Designing a minibinder against a phage head-tail adaptor protein

The target is the head-tail adaptor protein from unclassified Caudoviricetes.

Target sequence: MIDVAEAIDEEAVQVAWRTFAADTYSHGNLVPGAATPSTLWAMIQPASGRTMSDVPEGLRVEVALVGWSRTSVAVDNEIDYGGETYRVGWVKPWPMGNYTKFAMMKKVAA

Starting binder sequence: GREEILRLVMGHGSAEAVILLLEQQEAINKAKNVSELVKAKAVLEEVKDALEEMVKAGIEPEKAKSHIEHTEEALKLAEEYIAEEAAKENQ

Predicted complex (target, then binder):
């Protein structure tokens, strides 16, 4: 049987992707979780009224890009695309469809 | 409708067809009645028609052919669900 989510692979690009371990505390100080660099195949499209229809209204103004991946992507992951770094701010896992839709915003520069 | 979907797919490329395909697969899985399933099927038929036009026009034809196969599988699922749901609604 053809997996409908395989259509994502025909449109996907490979991007740098970072996941993070949970933050911990040491001697009362916050120790940020370690980053794990990897790669992700995702279909990435501009944010628009159509692509953001299921994104919560309060997040939409910040969203720059929307993505779909057969890999599980999580909130606060980082993705590099087009020379910019983005933070995943929203995810919609769809296990029955075998993909995750996600929305990301530009990471604010320090 | 059909003209809107054709314009979206032809103007934005094969990725728009995939977006619509994924949305209708989700709609089929969440549908509560025959009417919702028929609406999803109608959109998928329009997506397939748009992909066929891409093939004719030579616009990303190998991708479009692959996406037609995925769309046909979603249509098969929709038809199976319509048959099941119609039996329940005829009680």
């Amino acid at each position: 049987m053809i997996d409908v989510a395989e259509a994502i692979d025909e449109e996907a690009v490979q991007v740098a992707w970072r996941t993070f371990a949970a933050d911990t505390y040491s001697h009362g100080n916050l120790v940020p979780g370690a980053a794990t660099p990897s790669t992700l195949w995702a279909m990435i499209q501009p944010a628009s009224g159509r692509t953001m229809s299921d994104v919560p209204e309060g997040l939409r103004v910040e969203v720059a890009l929307v993505g779909w991946s057969r890999t599980s992507v999580a909130v606060d992951n980082e993705i590099d695309y087009g020379g910019e770094t983005y933070r995943v701010g929203w995810v919609k896992p769809w296990p029955m469809g075998n993909y995750t839709k996600f929305a990301m915003m530009k990471k604010v520069a320090a | 409708g059909r003209e809107e979907i054709l314009r979206l797919v032809m103007g934005h490329g094969s990725a728009e067809a995939v977006i619509l395909l994924l949305e209708q697969q989700e709609a089929i899985n969440k549908a509560k009645n025959v009417s919702e399933l028929v609406k999803a099927k109608a959109v998928l038929e329009e997506v397939k028609d748009a992909l066929e036009e891409m093939v004719k026009a030579g616009i990303e034809p190998e991708k479009a052919k692959s996406h037609i196969e995925h769309t046909e599988e979603a249509l098969k699922l929709a038809e199976e669900y319509i048959a099941e749901e119609a039996a329940k609604e005829n009680q």

Every structure and outcome here is a computer prediction, and none has been measured in an experiment.

Problem: What does Ile19Leu + Glu23Asp + Lys30Leu do to the starting binder, our first baseline?

Solution: The modelled interaction gets weaker, and the baseline stays. On the binder's second helix, Leu19 still meets target Trp68 and adds Met43, while Leu30 stays against target Trp94. The shorter Asp23, however, loses the salt bridge to target Arg50, and binder Leu21 leaves target Val4. Either loss may contribute.

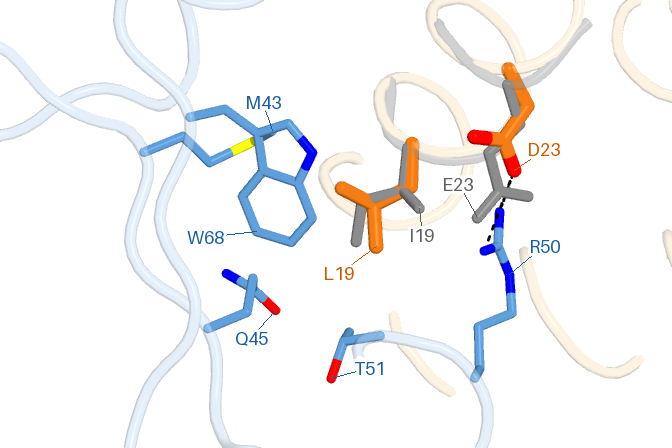
Ile19Leu + Glu23Asp near target Met43, Arg50 and Trp68, with old side chains gray, new ones orange and target residues blue. Throughout, dashed lines are the polar contacts of just the one model drawn; some don't hold up in repeat predictions, and the text doesn't count them.

Problem: How does Ala15His + Glu26Ile + Tyr81Lys compare with the baseline?

Solution: It scores above it and becomes the new baseline. Ala15 only rested on target Glu11, whereas His15 adds a backbone hydrogen bond there and a hydrogen bond to target Gln45. Glu26 paired with target Lys92 but sat near the like-charged Asp54; Ile26 instead nestles against target Trp94, Met96 and Tyr99, a patch that plausibly suits a nonpolar side chain. Position 81 makes no lasting contact. Binder Glu23 loses its bridge to target Arg50, so that pairing appears dispensable here.

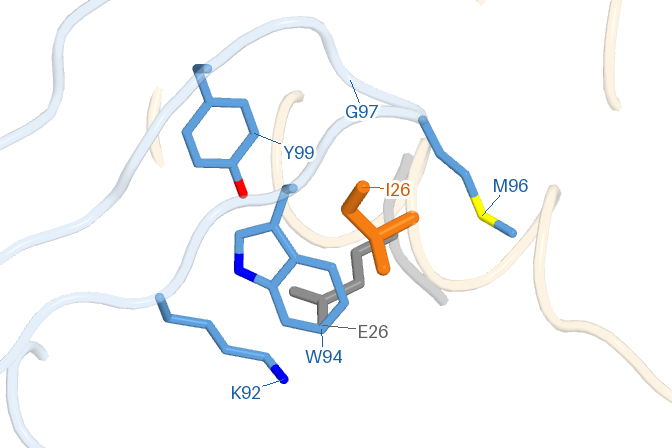
Glu26Ile beside target Lys92, Trp94, Met96 and Tyr99.

Problem: What follows from His15Ala + Glu16Asp + Leu22Ile + Ile26Glu?

Solution: The modelled interface deteriorates sharply. Asp16 keeps the salt bridge to target Arg50, and Ile22 retains leucine's partners, target Ile8, Trp68 and Tyr99. The reversions are likelier causes: Ala15 gives up target Gln45, and Glu26 leaves target Met96 and again approaches Asp54, despite regaining Lys92.

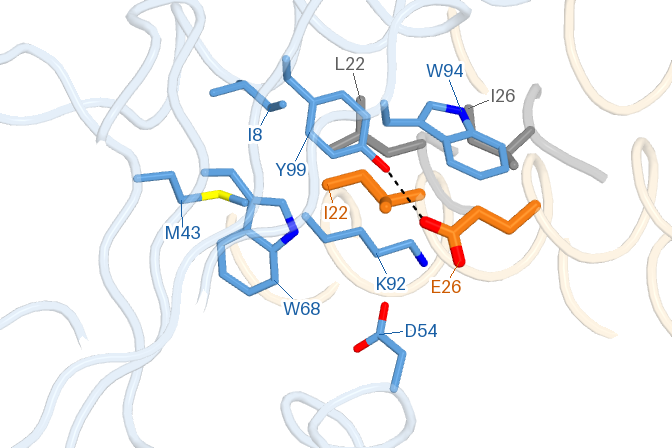
Leu22Ile + Ile26Glu among target Ile8, Asp54, Trp68, Trp94 and Tyr99.

Problem: What is the effect of Glu16Arg alone?

Solution: This candidate is predicted to bind more weakly. Glu16 formed a salt bridge with target Arg50. Arginine still touches that residue but brings positive charges together, so the likely cost is attraction turned into repulsion.

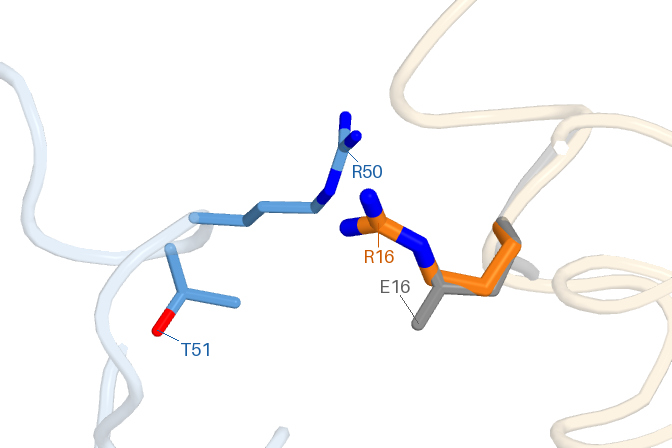
Glu16Arg next to target Arg50 and Thr51.

Problem: How does Asn29Tyr, farther along the second helix, fare?

Solution: The modelled interface improves, and Tyr29 joins the baseline. Asparagine touched target Met96 and hydrogen-bonded to its backbone. Tyrosine gives up that bond but still lies against the methionine, and its broad ring may cover the nonpolar side chain better. Binder Glu23 also recovers its bridge to target Arg50.

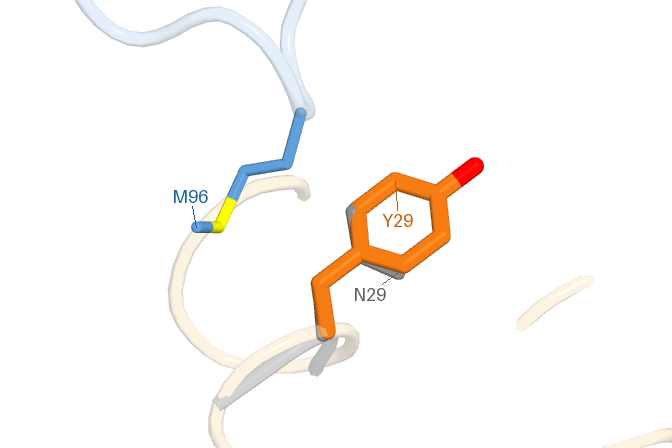
Asn29Tyr beside target Met96.

Problem: Where does Ser14Lys + Leu21Ile + Ile26Val + Glu73Gly land?

Solution: It scores below the baseline. Lys14 replaces a hydrogen bond to target Glu11 with a salt bridge, and Ile21 stays on target Val4. But the smaller Val26 no longer reaches target Met96, and Gly73, on the fourth helix, gives up target Ile2. Lost packing may outweigh the new charge pair.

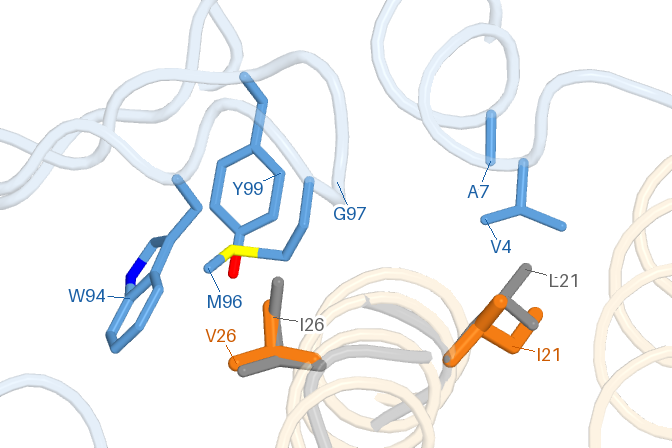
Ile26Val + Leu21Ile with target Val4, Trp94, Met96 and Tyr99.

Problem: What happens with Leu21Lys + Lys30Asn + His67Gly?

Solution: The combination is predicted to be severely damaging. The binder cannot be placed reliably, so only the old contacts offer clues. Leu21 covered target Val4, an awkward neighbour for a charge. His67 lay against target Ala7 and Glu10 and hydrogen-bonded to Glu11; glycine removes that side chain and tends to loosen helices. Lys30 only grazed the target and probably matters less.

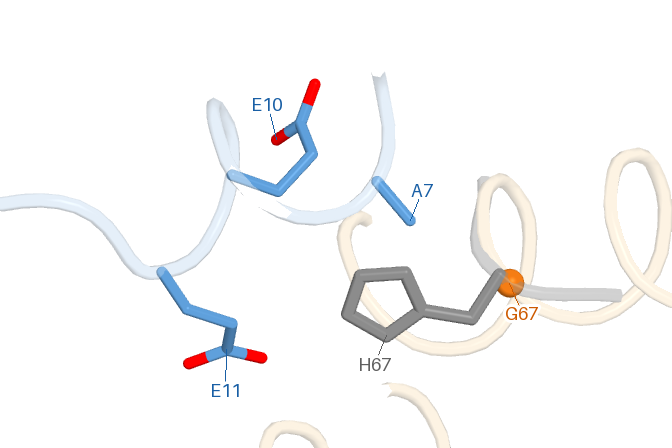
His67Gly, overlaid on the baseline's pose, near target Ala7, Glu10 and Glu11.

Problem: What does Glu16Asp + Gln25Val + His70Phe do?

Solution: It is predicted to be tolerated, scoring about level with the baseline, and is not kept. Asp16 now only brushes target Arg50, while Val25 sits on target Val4 as glutamine did. Phe70 keeps histidine's contacts with target Glu6 and Ala7 and adds Ile2 and Val4. A gain and a loss may cancel, or each may matter little.

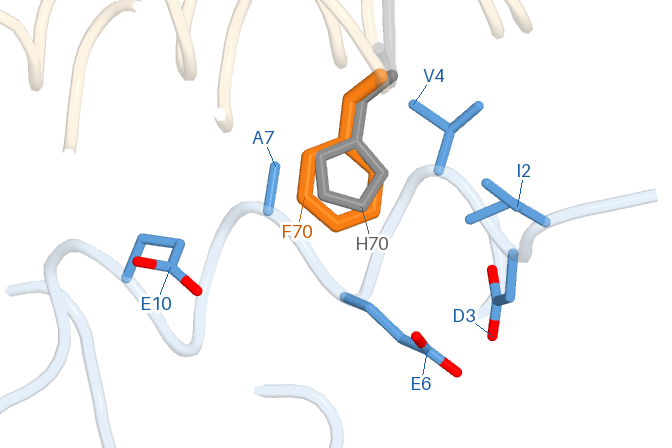
His70Phe alongside target Ile2, Val4, Glu6 and Ala7.

Problem: How does the interface respond to Glu4Asp + Val18Leu + Ile59Glu + Ser66Asn?

Solution: The modelled interaction gets stronger, and all four mutations enter the baseline. Leu18 keeps valine's contacts with target Ala7, Ile8 and Met43 and also reaches Glu11. Asn66 touches target Glu10 as serine did, and binder positions 4 and 59 have no stable contact. Fuller packing by leucine is a reasonable explanation, although this candidate does not isolate it.

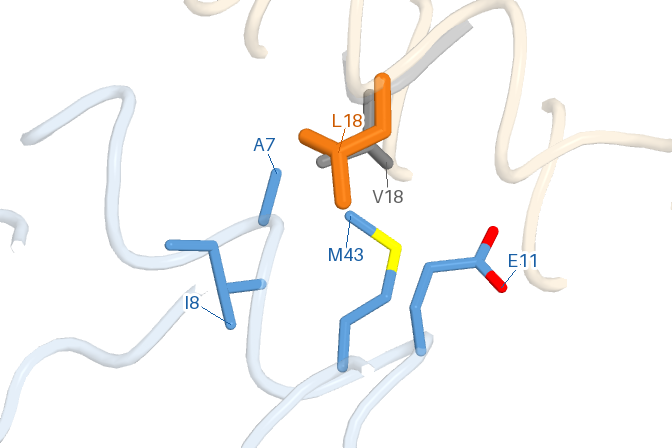
Val18Leu among target Ala7, Ile8, Glu11 and Met43.

Problem: What comes of His15Ala + Glu16Asp + Glu80Ile?

Solution: Binding is predicted to be weaker. Ala15 preserves the backbone hydrogen bond to target Glu11 but loses histidine's packing and its bond to target Gln45. Asp16 falls short of a salt bridge with target Arg50. Position 80 does not engage the target, so the losses at 15 and 16 are the probable causes.

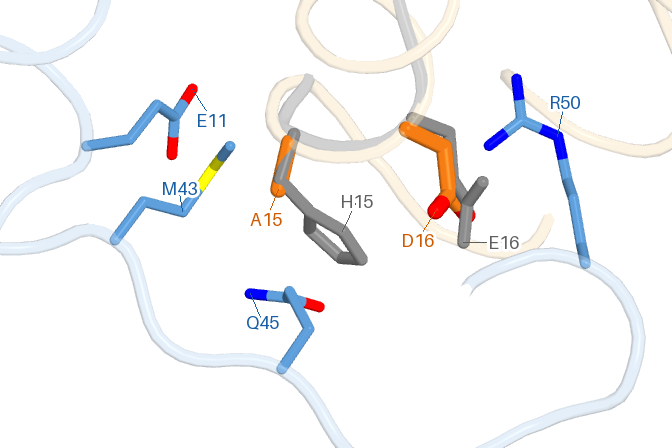
His15Ala + Glu16Asp near target Glu11, Gln45 and Arg50.

Problem: How does His15Ala + Leu18Thr + His70Arg compare?

Solution: It scores far below the baseline. Ala15 hardly reaches target Glu11 and Gln45. Thr18 keeps leucine's neighbours but offers a smaller, polar side chain to target Ile8 and Met43. Arg70 leaves target Ile2 and Val4 and lies against Glu6 and Ala7. All three plausibly thin the packing.

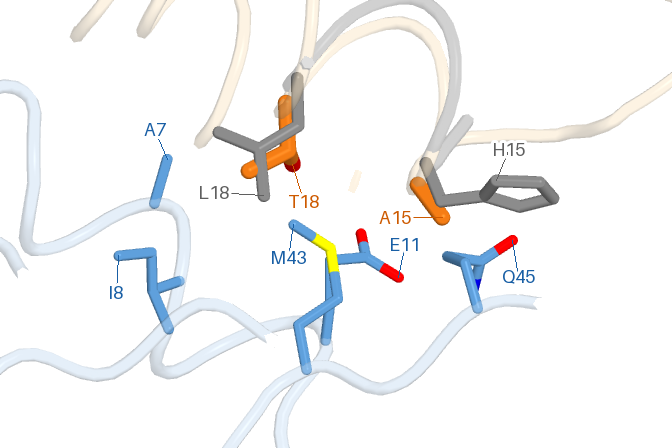
Leu18Thr + His15Ala with target Ile8, Glu11, Met43 and Gln45.

Problem: And His15Tyr + Leu18Ala + Leu21Ile + Glu73Asp?

Solution: The modelled interface deteriorates greatly. Tyr15 touches target Gln45 without histidine's hydrogen bond, Ala18 loses target Ile8 and Glu11, and Ile21 slips off target Val4. Asp73 stays on target Ile2 but comes near the like-charged Glu6. Shrinking position 18 again accompanies a large drop, though the blame may be shared.

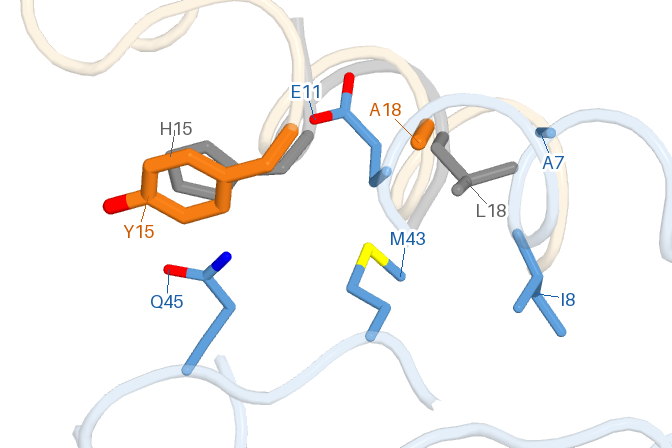
His15Tyr + Leu18Ala beside target Ala7, Ile8, Glu11 and Gln45.

Problem: What does Leu22Asp do by itself?

Solution: It is predicted to be highly damaging, and no dependable binding arrangement emerges. Leu22 sat among target Ile8, Trp68 and Tyr99. Aspartate would remove nonpolar packing and put a charge in oily surroundings, which suggests that this leucine anchors the interface.

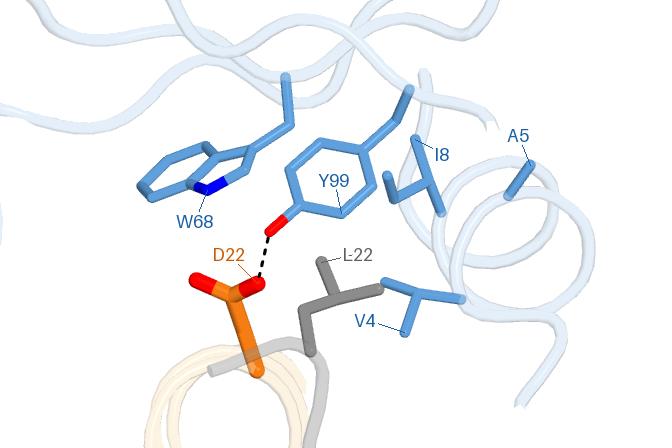
Leu22Asp with target Ile8, Trp68 and Tyr99.

Problem: What is the effect of Tyr29Arg?

Solution: The candidate is predicted to bind much more weakly. Arg29 still touches target Met96 and even adds hydrogen bonds to the backbones of target Ile2 and Met96. Meanwhile, binder Ile26 loses target Met96, and binder His70 loses target Ile2. Asparagine and arginine both bond to the backbone here and both trail tyrosine, so aromatic packing seems more valuable.

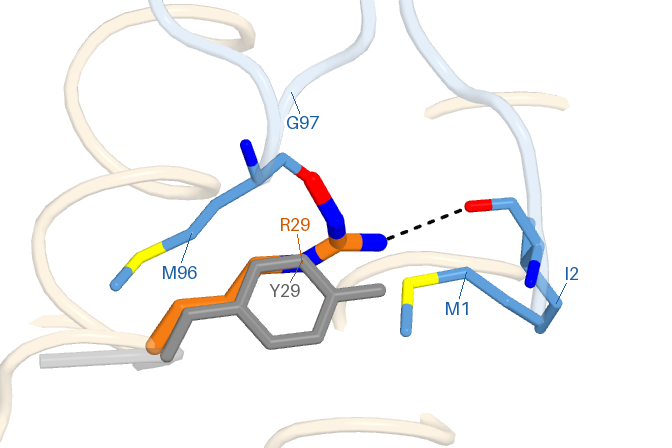
Tyr29Arg near target Ile2 and Met96.

Problem: How does Lys30Phe fare?

Solution: The modelled interaction gets weaker. Lysine only skimmed target Trp94, whereas phenylalanine presses against both Trp94 and Met96. That looks like a good chemical match, and the contacts do not explain the decline.

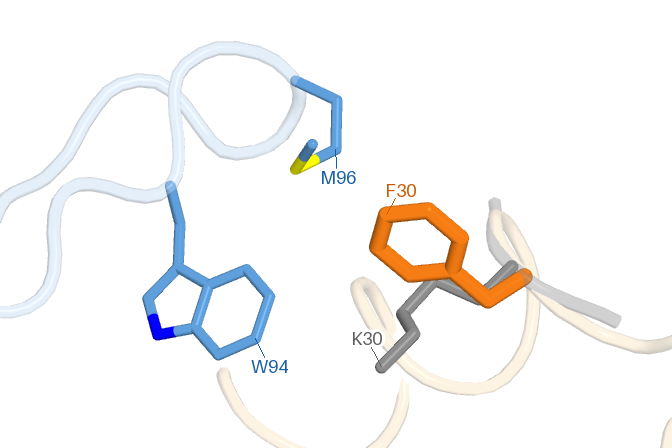
Lys30Phe beside target Trp94 and Met96.

Problem: What results from Leu8Phe + Ile19Lys + Lys63Arg + His67Gln?

Solution: It scores far below the baseline, with no trustworthy placement of the binder. Previously, Leu8 on the first helix touched target Arg50, Ile19 rested on target Trp68, and Lys63 and His67 made polar bonds to target Glu11. Replacing isoleucine with a charged residue or disturbing those bonds could be responsible, but the effects cannot be separated.

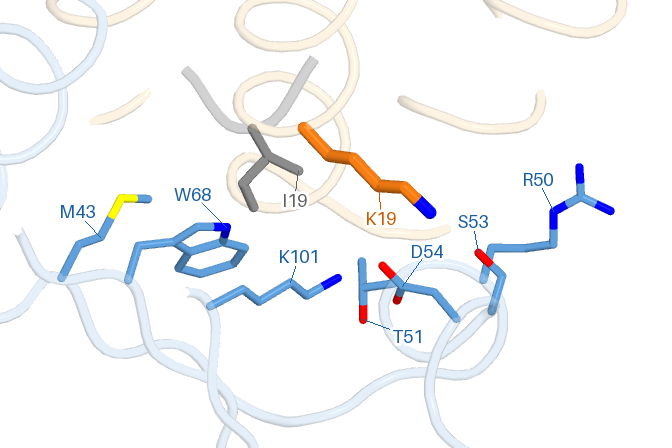
Ile19Lys near target Met43, Arg50, Trp68 and Lys101.

The best design overall carries Glu4Asp + Ala15His + Val18Leu + Glu26Ile + Asn29Tyr + Ile59Glu + Ser66Asn + Tyr81Lys. It is predicted to bind far more tightly than the starting binder, through a confidently modelled interface.

Final binder sequence: GREDILRLVMGHGSHEALILLLEQQIAIYKAKNVSELVKAKAVLEEVKDALEEMVKAGEEPEKAKNHIEHTEEALKLAEEKIAEEAAKENQ

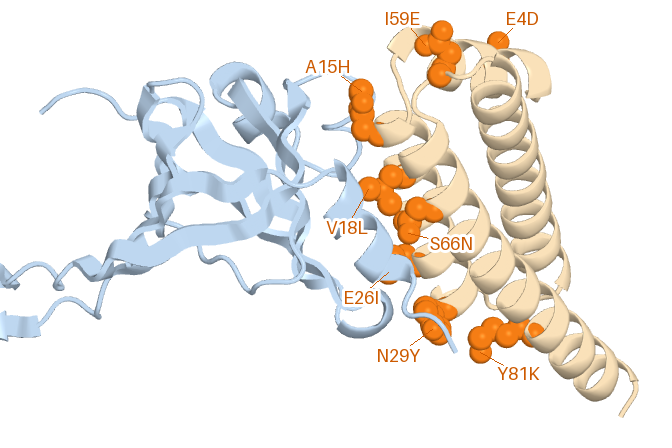
The final complex, with the target pale blue, the binder pale orange and side chains that differ from the start as orange spheres.

Against this target, the predictions favor a nonpolar stripe along the binder's second helix. Leu22 meets target Ile8, Trp68 and Tyr99, with Leu18 on target Ile8 and Met43, Ile19 on target Trp68 and Leu21 on target Val4. Ile26 and the aromatic Tyr29 extend the stripe to the patch around target Met96. Single mutations support Leu22 and Tyr29 directly, while the rest are inferred from combinations.

Around the stripe, they favor matched polar partners: binder Glu16 for target Arg50, binder His15 for target Gln45, and binder Ser14, Lys63 and His67 for target Glu11. They disfavor charges within the stripe, arginine at binder position 16, phenylalanine at 30 and, less certainly, smaller side chains at 15, 18, 26 and 67. An added hydrogen bond or nonpolar contact does not by itself ensure tighter predicted binding.